User: The target is a nucleotidase from Oceanirhabdus.

Target sequence: MRYEMNICIDIDGTITNAYYWVNYMNEHFNLNLVDEDIIYYDLCKVAKVTEEQFEDFYRTYSDEIHGNAVIRENAKQVLENIAHEHNIYYVTARDSSLKKITEEWFQKTGLPKGQLFMLGSHNKVKKAMELKCDLFIEDRYENAIELSQSGIRVLLIDCYYNRHALNNNIKRVTDWTEIKEEIHMISKEKKYA

Starting minibinder: MTEEQKAFLEKLLEAIDNGGDTEDLIEIIDNYDDYDEEIVEEYVEYILEYAKEYEGYISDKLYLLILLLKAYSESYNKEKSSQ

Here is the predicted structure of the unmutated complex.
């Protein structure tokens, strides 16, 4: 009898530090932001720049930013542990044009192998349903709400920009240690249900 | 609905009509002192009727607004139950 789960995992803000962009934005836009200032997912709002200014910044620096993305504490170790017992799928909004940089980043960081889906959009519900996702790990509040309303269980990693009301299918977690504990508890529920 | 509750909904609908994003909606909800979870279904009915006249981005945001209002209602009830 199997208690193996299909676990979908976002990359940016979930595996990576949520605030690794801050230094790039500060340098480019001549700002003095700190992590606590990142109270909006929309960085145009945080930096008080136009979408066109942010688009130009992103087009210029996206390869460097994504290629140097900093991994959260314990993320690698927890992913290695759960990959032994569960199916791991990396589901990211990153555009497919970033595929090579993303794959090189996975090799450089040594994250466990998993199927990589680069959607080019924040709409993750269709892919999660195709993968028969049992659990989705995310940092983006809108994604968590949409996934949960589709009947998918969500772990939302706490960030300054996602501290809003949650529904019953979403559980807020603070770090990858807590994510490991939640996965263990959910796996036990399924084994003995 | 009271006049104040209707004004609250109209503020949310106007924000969507003006191209507001999710954060704009959350700010309006957070600043509403008299949020009453008991009438969330009336809010939903009003928004669904309003949404019939729209497609695309505005329609998508109206449905997201429904999800936000329900999440706030569930969060409020959850806090009461756990105390």
């Amino acid at each position: 009898m199997r208690y193996e789960m299909n676990i979908c995992i976002d990359i940016d803000g979930t595996i990576t530090n949520a605030y690794y962009w801050v230094n790039y934005m500060n340098e480019h836009f001549n700002l003095n932001l700190v992590d606590e200032d990142i109270i909006y997912y929309d960085l145009c709002k945080v930096a008080k720049v136009t979408e066109e200014q942010f688009e130009d910044f992103y087009r210029t620096y996206s390869d460097e930013i994504h290629g140097n993305a900093v991994i959260r504490e314990n993320a690698k170790q927890v992913l290695e542990n759960i990959a032994h017992e569960h199916n791991i799928y990396y589901v990211t909004a990153r555009d497919s044009s970033l595929k090579k940089i993303t794959e090189e980043w996975f090799q450089k960081t040594g994250l466990p192998k998993g199927q990589l889906f680069m959607l080019g959009s924040h709409n993750k519900v269709k892919k999660a349903m195709e993968l028969k996702c049992d659990l989705f790990i995310e940092d983006r509040y809108e994604n968590a709400i949409e996934l949960s309303q589709s009947g998918i269980r969500v772990l939302l990693i706490d960030c300054y920009y996602n501290r809003h009301a949650l529904n019953n299918n979403i559980k807020r977690v603070t770090d990858w240690t807590e994510i490991k504990e939640e996965i263990h508890m959910i796996s036990k529920e399924k084994k003995y249900a | 609905m009271t006049e104040e509750q209707k004004a609250f909904l109209e503020k949310l609908l106007e924000a969507i009509d003006n191209g507001g994003d999710t954060e704009d909606l959350i700010e309006i909800i957070d600043n509403y002192d008299d949020y009453d979870e008991e009438i969330v279904e009336e809010y939903v009915e009003y928004i669904l009727e309003y949404a019939k006249e729209y497609e695309g981005y505005i329609s998508d945001k109206l449905y997201l607004l429904i999800l936000l209002l329900k999440a706030y209602s569930e969060s409020y009830n959850k806090e009461k139950s756990s105390q």

All structures and binding effects here are model predictions, so experiments might show something different.

The first candidate is I26->M/A71->S. Binder I26, in helix 2, rests against target Y141 and H164, while A71, in helix 4, only grazes target Y141, I145 and A165 through N167. What happens?

Model: Predicted binding is essentially unchanged, so the starting sequence remains the working design. M26 keeps the same partners, and S71 forms a hydrogen bond to target N167. That bond may merely replace one with water.

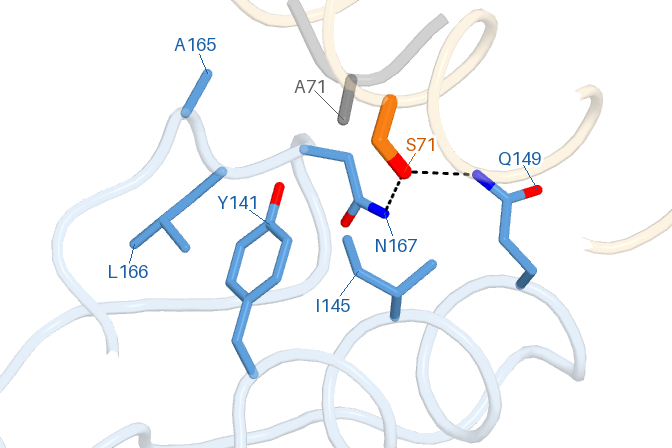
A71->S is shown with the old side chain in gray, the new one in orange, and target residues including Y141, I145 and N167 in blue. Only one of the repeated predictions is pictured each time, with dashes for its possible hydrogen bonds; only those that persist from model to model count as bonds in the text.

User: What about E23->Q/D24->H in helix 2? Binder E23 lies against target Y40, and D24 forms a salt bridge with target K45.

Model: The predicted effect is negative, and the pair is dropped. The binder cannot be placed reliably, so its new contacts are unknown. Removing two negative charges near the target's lysine is a plausible cause, though either mutation could be responsible.

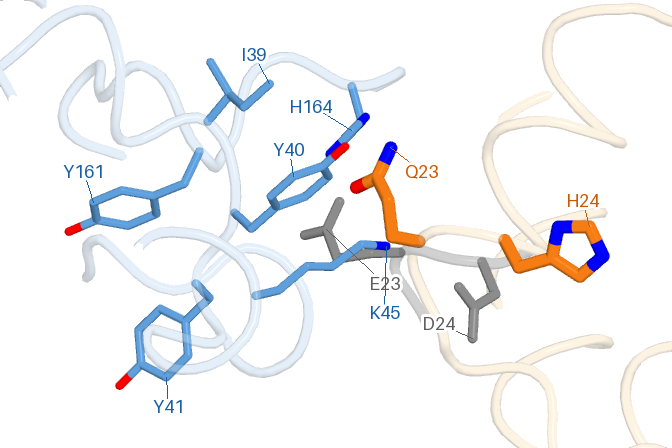
E23->Q/D24->H appears with target residues including Y40, Y41 and K45.

User: How does I26->L/Y63->K fare? Binder I26 touches target Y141 and H164, while Y63, in helix 4, has no consistent partner.

Model: It is predicted to bind far more tightly and becomes the working design. L26 meets the same two rings, and K63 makes no lasting contact. Hydrogen bonds appear elsewhere, from binder D30 to target H164, binder Y72 to the backbone of target A165, and binder E74 to target N168. Leucine may seat the helix better, or lysine may suit the binder's surface, but their contributions cannot be separated.

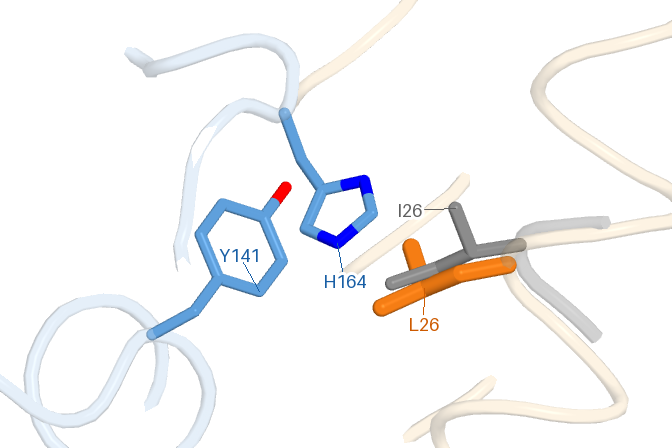
I26->L is drawn beside target Y141 and H164.

User: Binder L64, in helix 4, leans on target E142. What does L64->F do?

Model: It is predicted to strengthen binding and is carried forward. F64 keeps the contact with target E142 and also reaches I145 and E146. The larger ring probably covers more of this target helix, including the nonpolar stems of its glutamates.

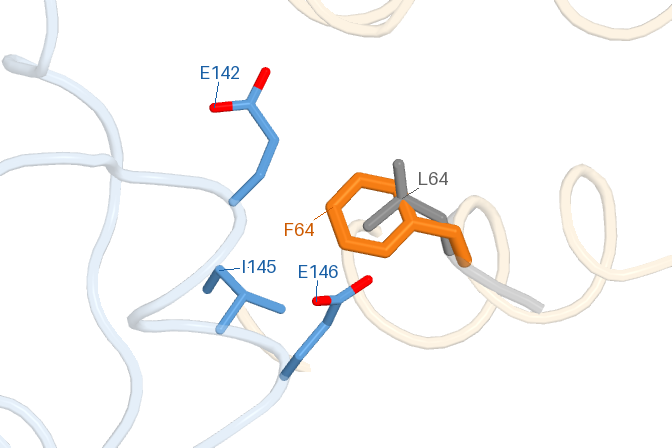
L64->F is shown with target E142, I145 and E146.

User: And Y72->F? Binder Y72, in helix 4, sits against target A165 and hydrogen-bonds to its backbone.

Model: This candidate is a poorer predicted binder, so tyrosine stays. F72 still touches target A165 but lacks the hydroxyl that makes the hydrogen bond. Since that group is the only chemical difference, the bond likely helps hold the target loop.

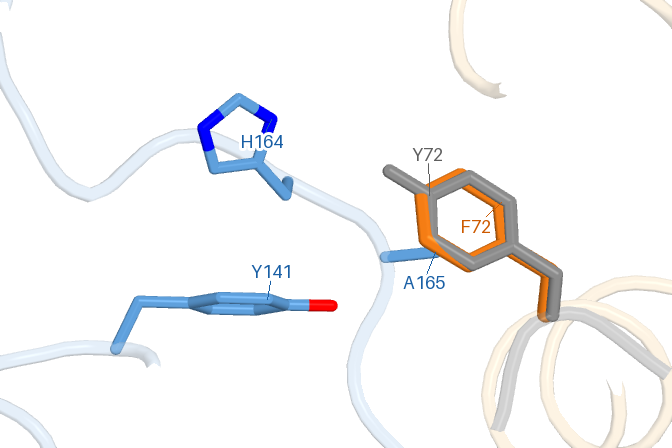
Y72->F appears with target Y141, H164 and A165.

User: Binder T22, in helix 2, contacts target E142. What follows from T22->S?

Model: The predicted effect is neutral, and the working design keeps threonine. S22 touches target E142 and hydrogen-bonds to it, while binder E23 gains contact with target Y41. Both side chains offer a hydroxyl, which may be why they serve about equally.

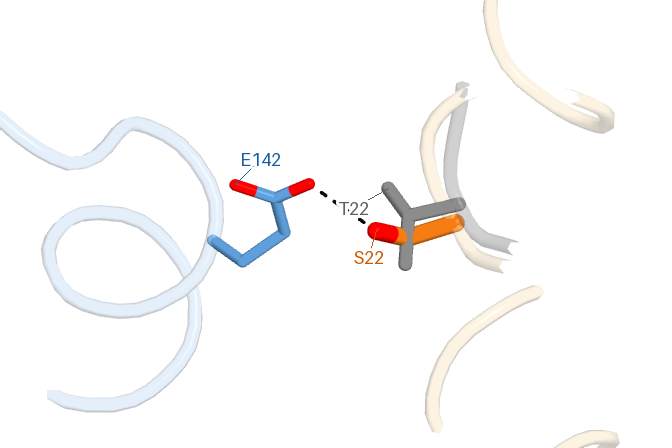
T22->S is drawn next to target E142.

User: What about D30->N/E74->Y? Binder D30, in helix 2, hydrogen-bonds to target H164. Binder E74, in helix 4, lies along target N167 and bonds to the backbone of N168.

Model: Together they are predicted to destabilize the complex greatly, and neither is kept. No dependable bound arrangement emerges. Each mutation removes a negative charge and alters a hydrogen-bonding group, so this candidate alone cannot show which matters.

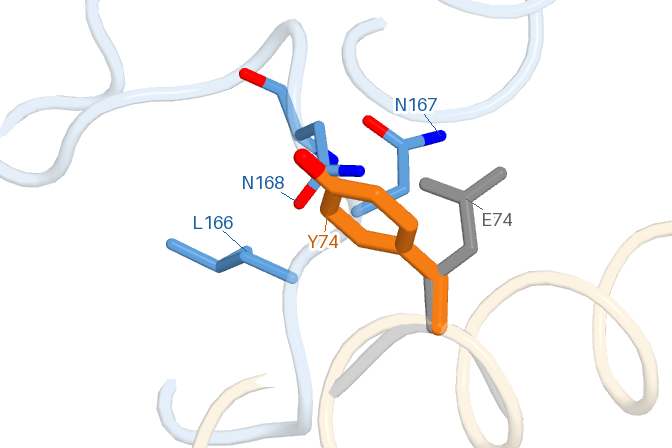
E74->Y, overlaid on the working design's pose, is shown with target L166, N167 and N168.

User: What if E74->Y is made alone, replacing that same partner of target N167 and N168?

Model: Predicted binding stays about level, so E74 remains. Y74 rests against both target asparagines without the backbone hydrogen bond, perhaps trading it for surface contact. This points to D30->N as the likely problem in the previous pair, alone or in combination. A charged aspartate may suit target H164 better than a neutral amide does.

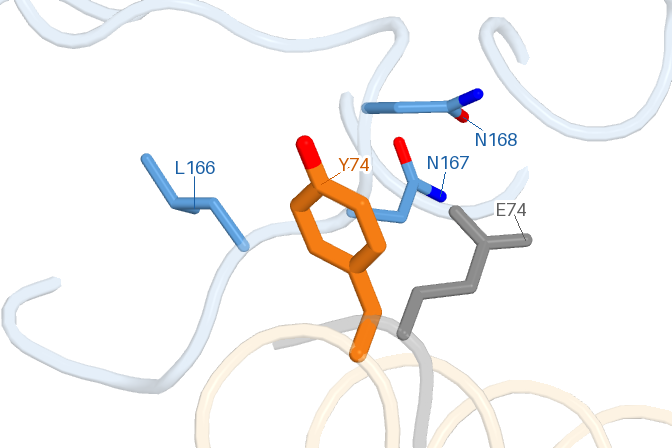
E74->Y appears beside target L166, N167 and N168.

User: How about E27->Y/S75->I? Binder E27, in helix 2, has no persistent target contact, and S75, in helix 4, touches target A165.

Model: The pair is predicted to bind much more weakly and is discarded. Y27 finds no regular partner, while I75 spreads across target A165, L166 and N167. Binder E23 gains a hydrogen bond to target H164, and binder E74 gains bonds to target Q149 and N167. However, the bonds from binder D30 to target H164 and from binder Y72 to target A165 vanish, as does the contact of binder L67 with target I145. The added bulk may shift the binder, exchanging valuable interactions for less useful ones.

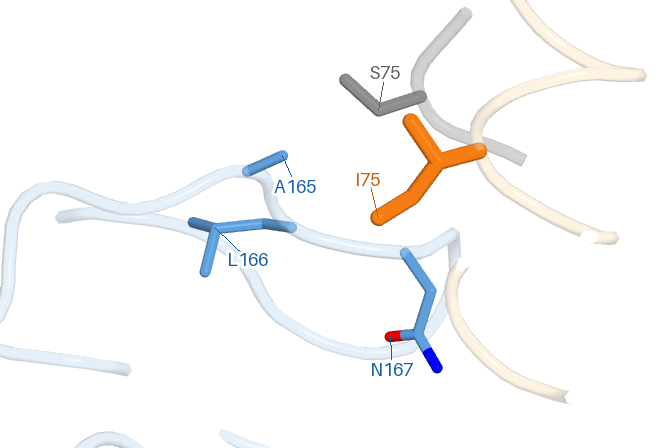
S75->I is shown with target A165, L166 and N167.

User: Binder L68, in helix 4, presses against target Y141. What is the effect of L68->D?

Model: The predicted effect is strongly negative, so the working design stands. The binder's placement is too uncertain to describe contacts. Aspartate probably takes away the hydrophobic cover for the target's ring and introduces a charge that is costly to bury.

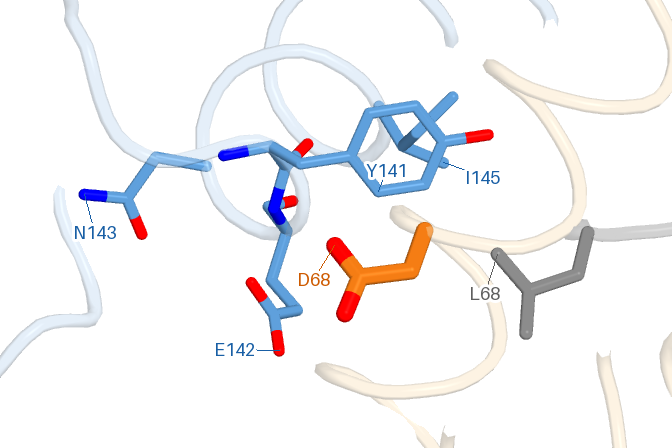
L68->D, superimposed on the working design's pose, appears with target Y141, E142, N143 and I145.

User: What happens with L26->Q/E74->L? Binder L26 contacts target Y141 and H164, and binder E74 meets target N167 and the N168 backbone.

Model: This is a far poorer predicted binder, and it is set aside. There is no trustworthy docked structure to inspect. Position 74 tolerates tyrosine, so suspicion falls on placing polar glutamine against the target's rings, but leucine at 74 is untested alone and could contribute.

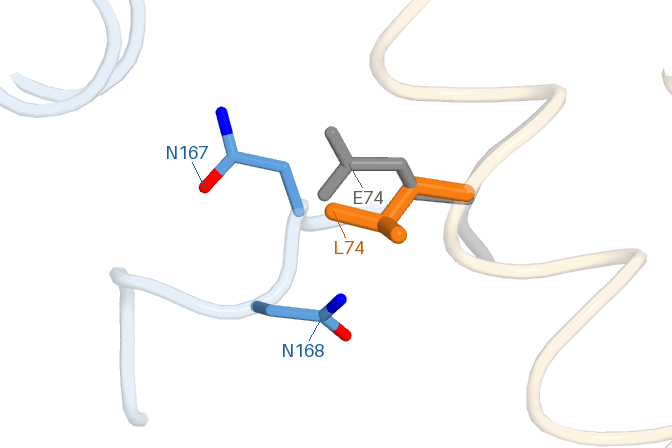
E74->L is laid onto the working design's pose beside target N167 and N168.

User: And F64->L/L68->I? Binder F64 covers target E142, I145 and E146, while L68, one helical turn away, touches target Y141.

Model: The combination is predicted to stabilize the complex and becomes the working design. L64 contacts target E142 and I145, and I68 stays on target Y141. Binder E23 also picks up target Y41, and binder Y72 reaches target H164.

With leucine restored at 64, this candidate differs from the third only by L68->I, so isoleucine accounts for the predicted gain over that design. Its branch near the backbone may fit more snugly beside the target's ring. Whether F64 would help alongside I68 is unknown.

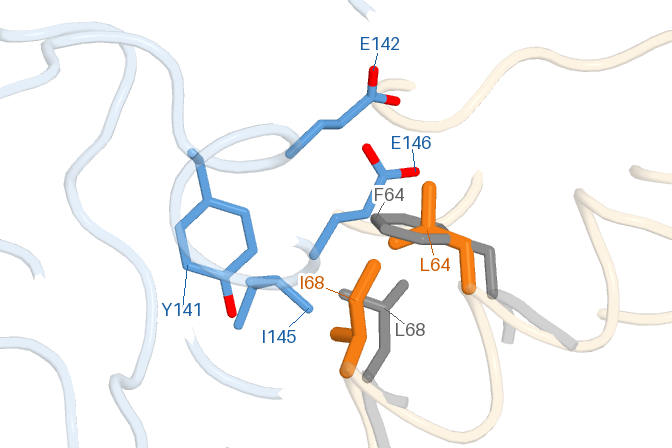
F64->L/L68->I is drawn with target Y141, E142, I145 and E146.

User: Binder L67, in helix 4, lies against target I145 and Q149. What does L67->G do?

Model: It makes little predicted difference, and leucine is retained. G67 only brushes those residues. The backbone of binder K63 now hydrogen-bonds to target Q149, and binder I68 reaches target I145. Meanwhile binder E23 loses target Y41, and binder Y72 loses its bond to target A165. A small repositioning may compensate for the missing side chain.

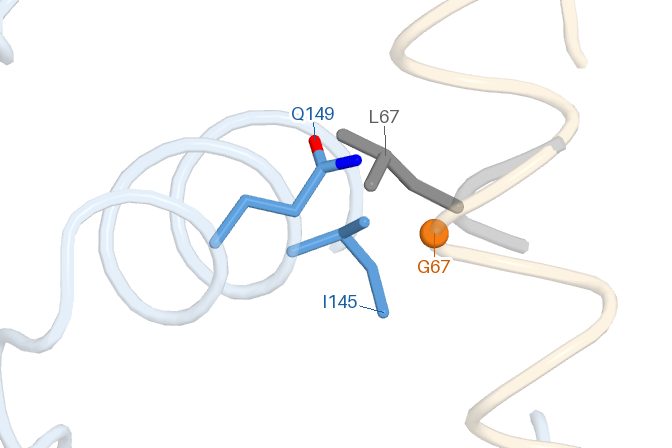
L67->G appears with target I145 and Q149.

User: What about E45->K? Binder E45, in helix 3, makes no sustained contact with the target.

Model: The candidate is an equivalent predicted binder and is not adopted. The new lysine has no target partner either, which probably explains why reversing the charge is tolerated. Binder L64 loses contact with target I145, for no evident reason.

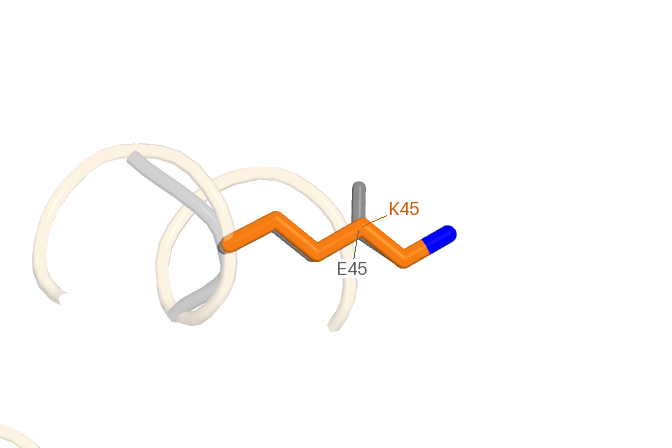
The binder's E45->K is shown with no target residue near enough to draw.

User: Binder E42, also in helix 3, has no regular target partner. How does E42->A fare?

Model: It is predicted neither to strengthen nor to weaken binding appreciably, so glutamate stays. Binder A42 does not engage the target either, consistent with a position outside the interface.

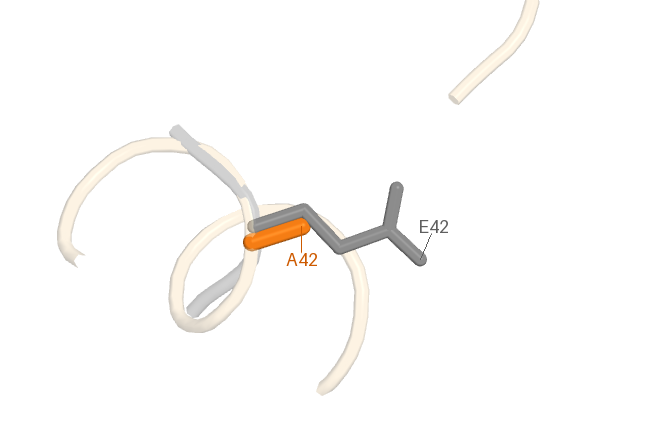
The binder's E42->A is shown without target residues, as none lies close by.

User: Which design comes out best, and what does this target want from a binder?

Model: The best carries I26->L/Y63->K/L68->I and is predicted to bind far more tightly than the start, with a confidently modelled interface.

Final sequence: MTEEQKAFLEKLLEAIDNGGDTEDLLEIIDNYDDYDEEIVEEYVEYILEYAKEYEGYISDKLKLLILILKAYSESYNKEKSSQ

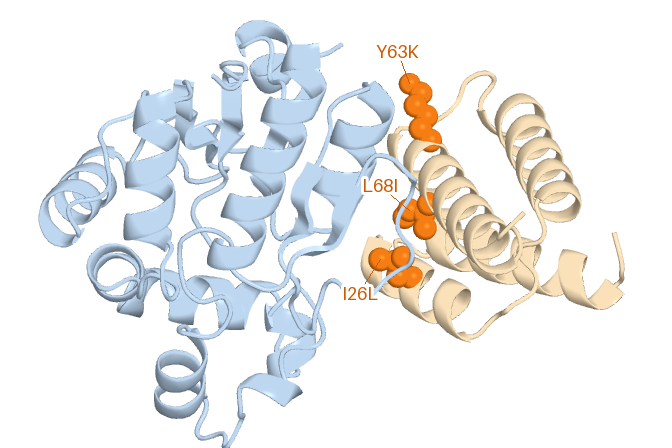
The whole final complex shows the target in pale blue, the binder in pale orange, and side chains that differ from the start as orange spheres.

The predictions favor a hydrophobic center built from binder helices 2 and 4. Leucine at 26 meets target Y141 and H164, isoleucine at 68 meets target Y141, and a sizeable nonpolar residue at 64 covers target E142 and I145.

Around that center, they favor specific polar groups: aspartate at binder 30 for target H164, and tyrosine at 72 for the backbone of target A165. A small hydroxyl side chain at 22 suits target E142. The acidic binder pair E23 and D24 is best kept, with E23 against target Y40 and Y41, and D24 joining binder D21 in salt bridges to target K45.

Binder positions 42, 45, 67, 71 and 74 each tolerate a substitution without predicted benefit. The predictions argue against aspartate at 68 and removing the hydroxyl at 72. Less certainly, because the evidence comes from paired mutations, they also disfavor a polar residue at 26, neutralizing the acids at 23, 24 and 30, and adding bulk at 27 and 75, where new contacts come at the expense of existing ones.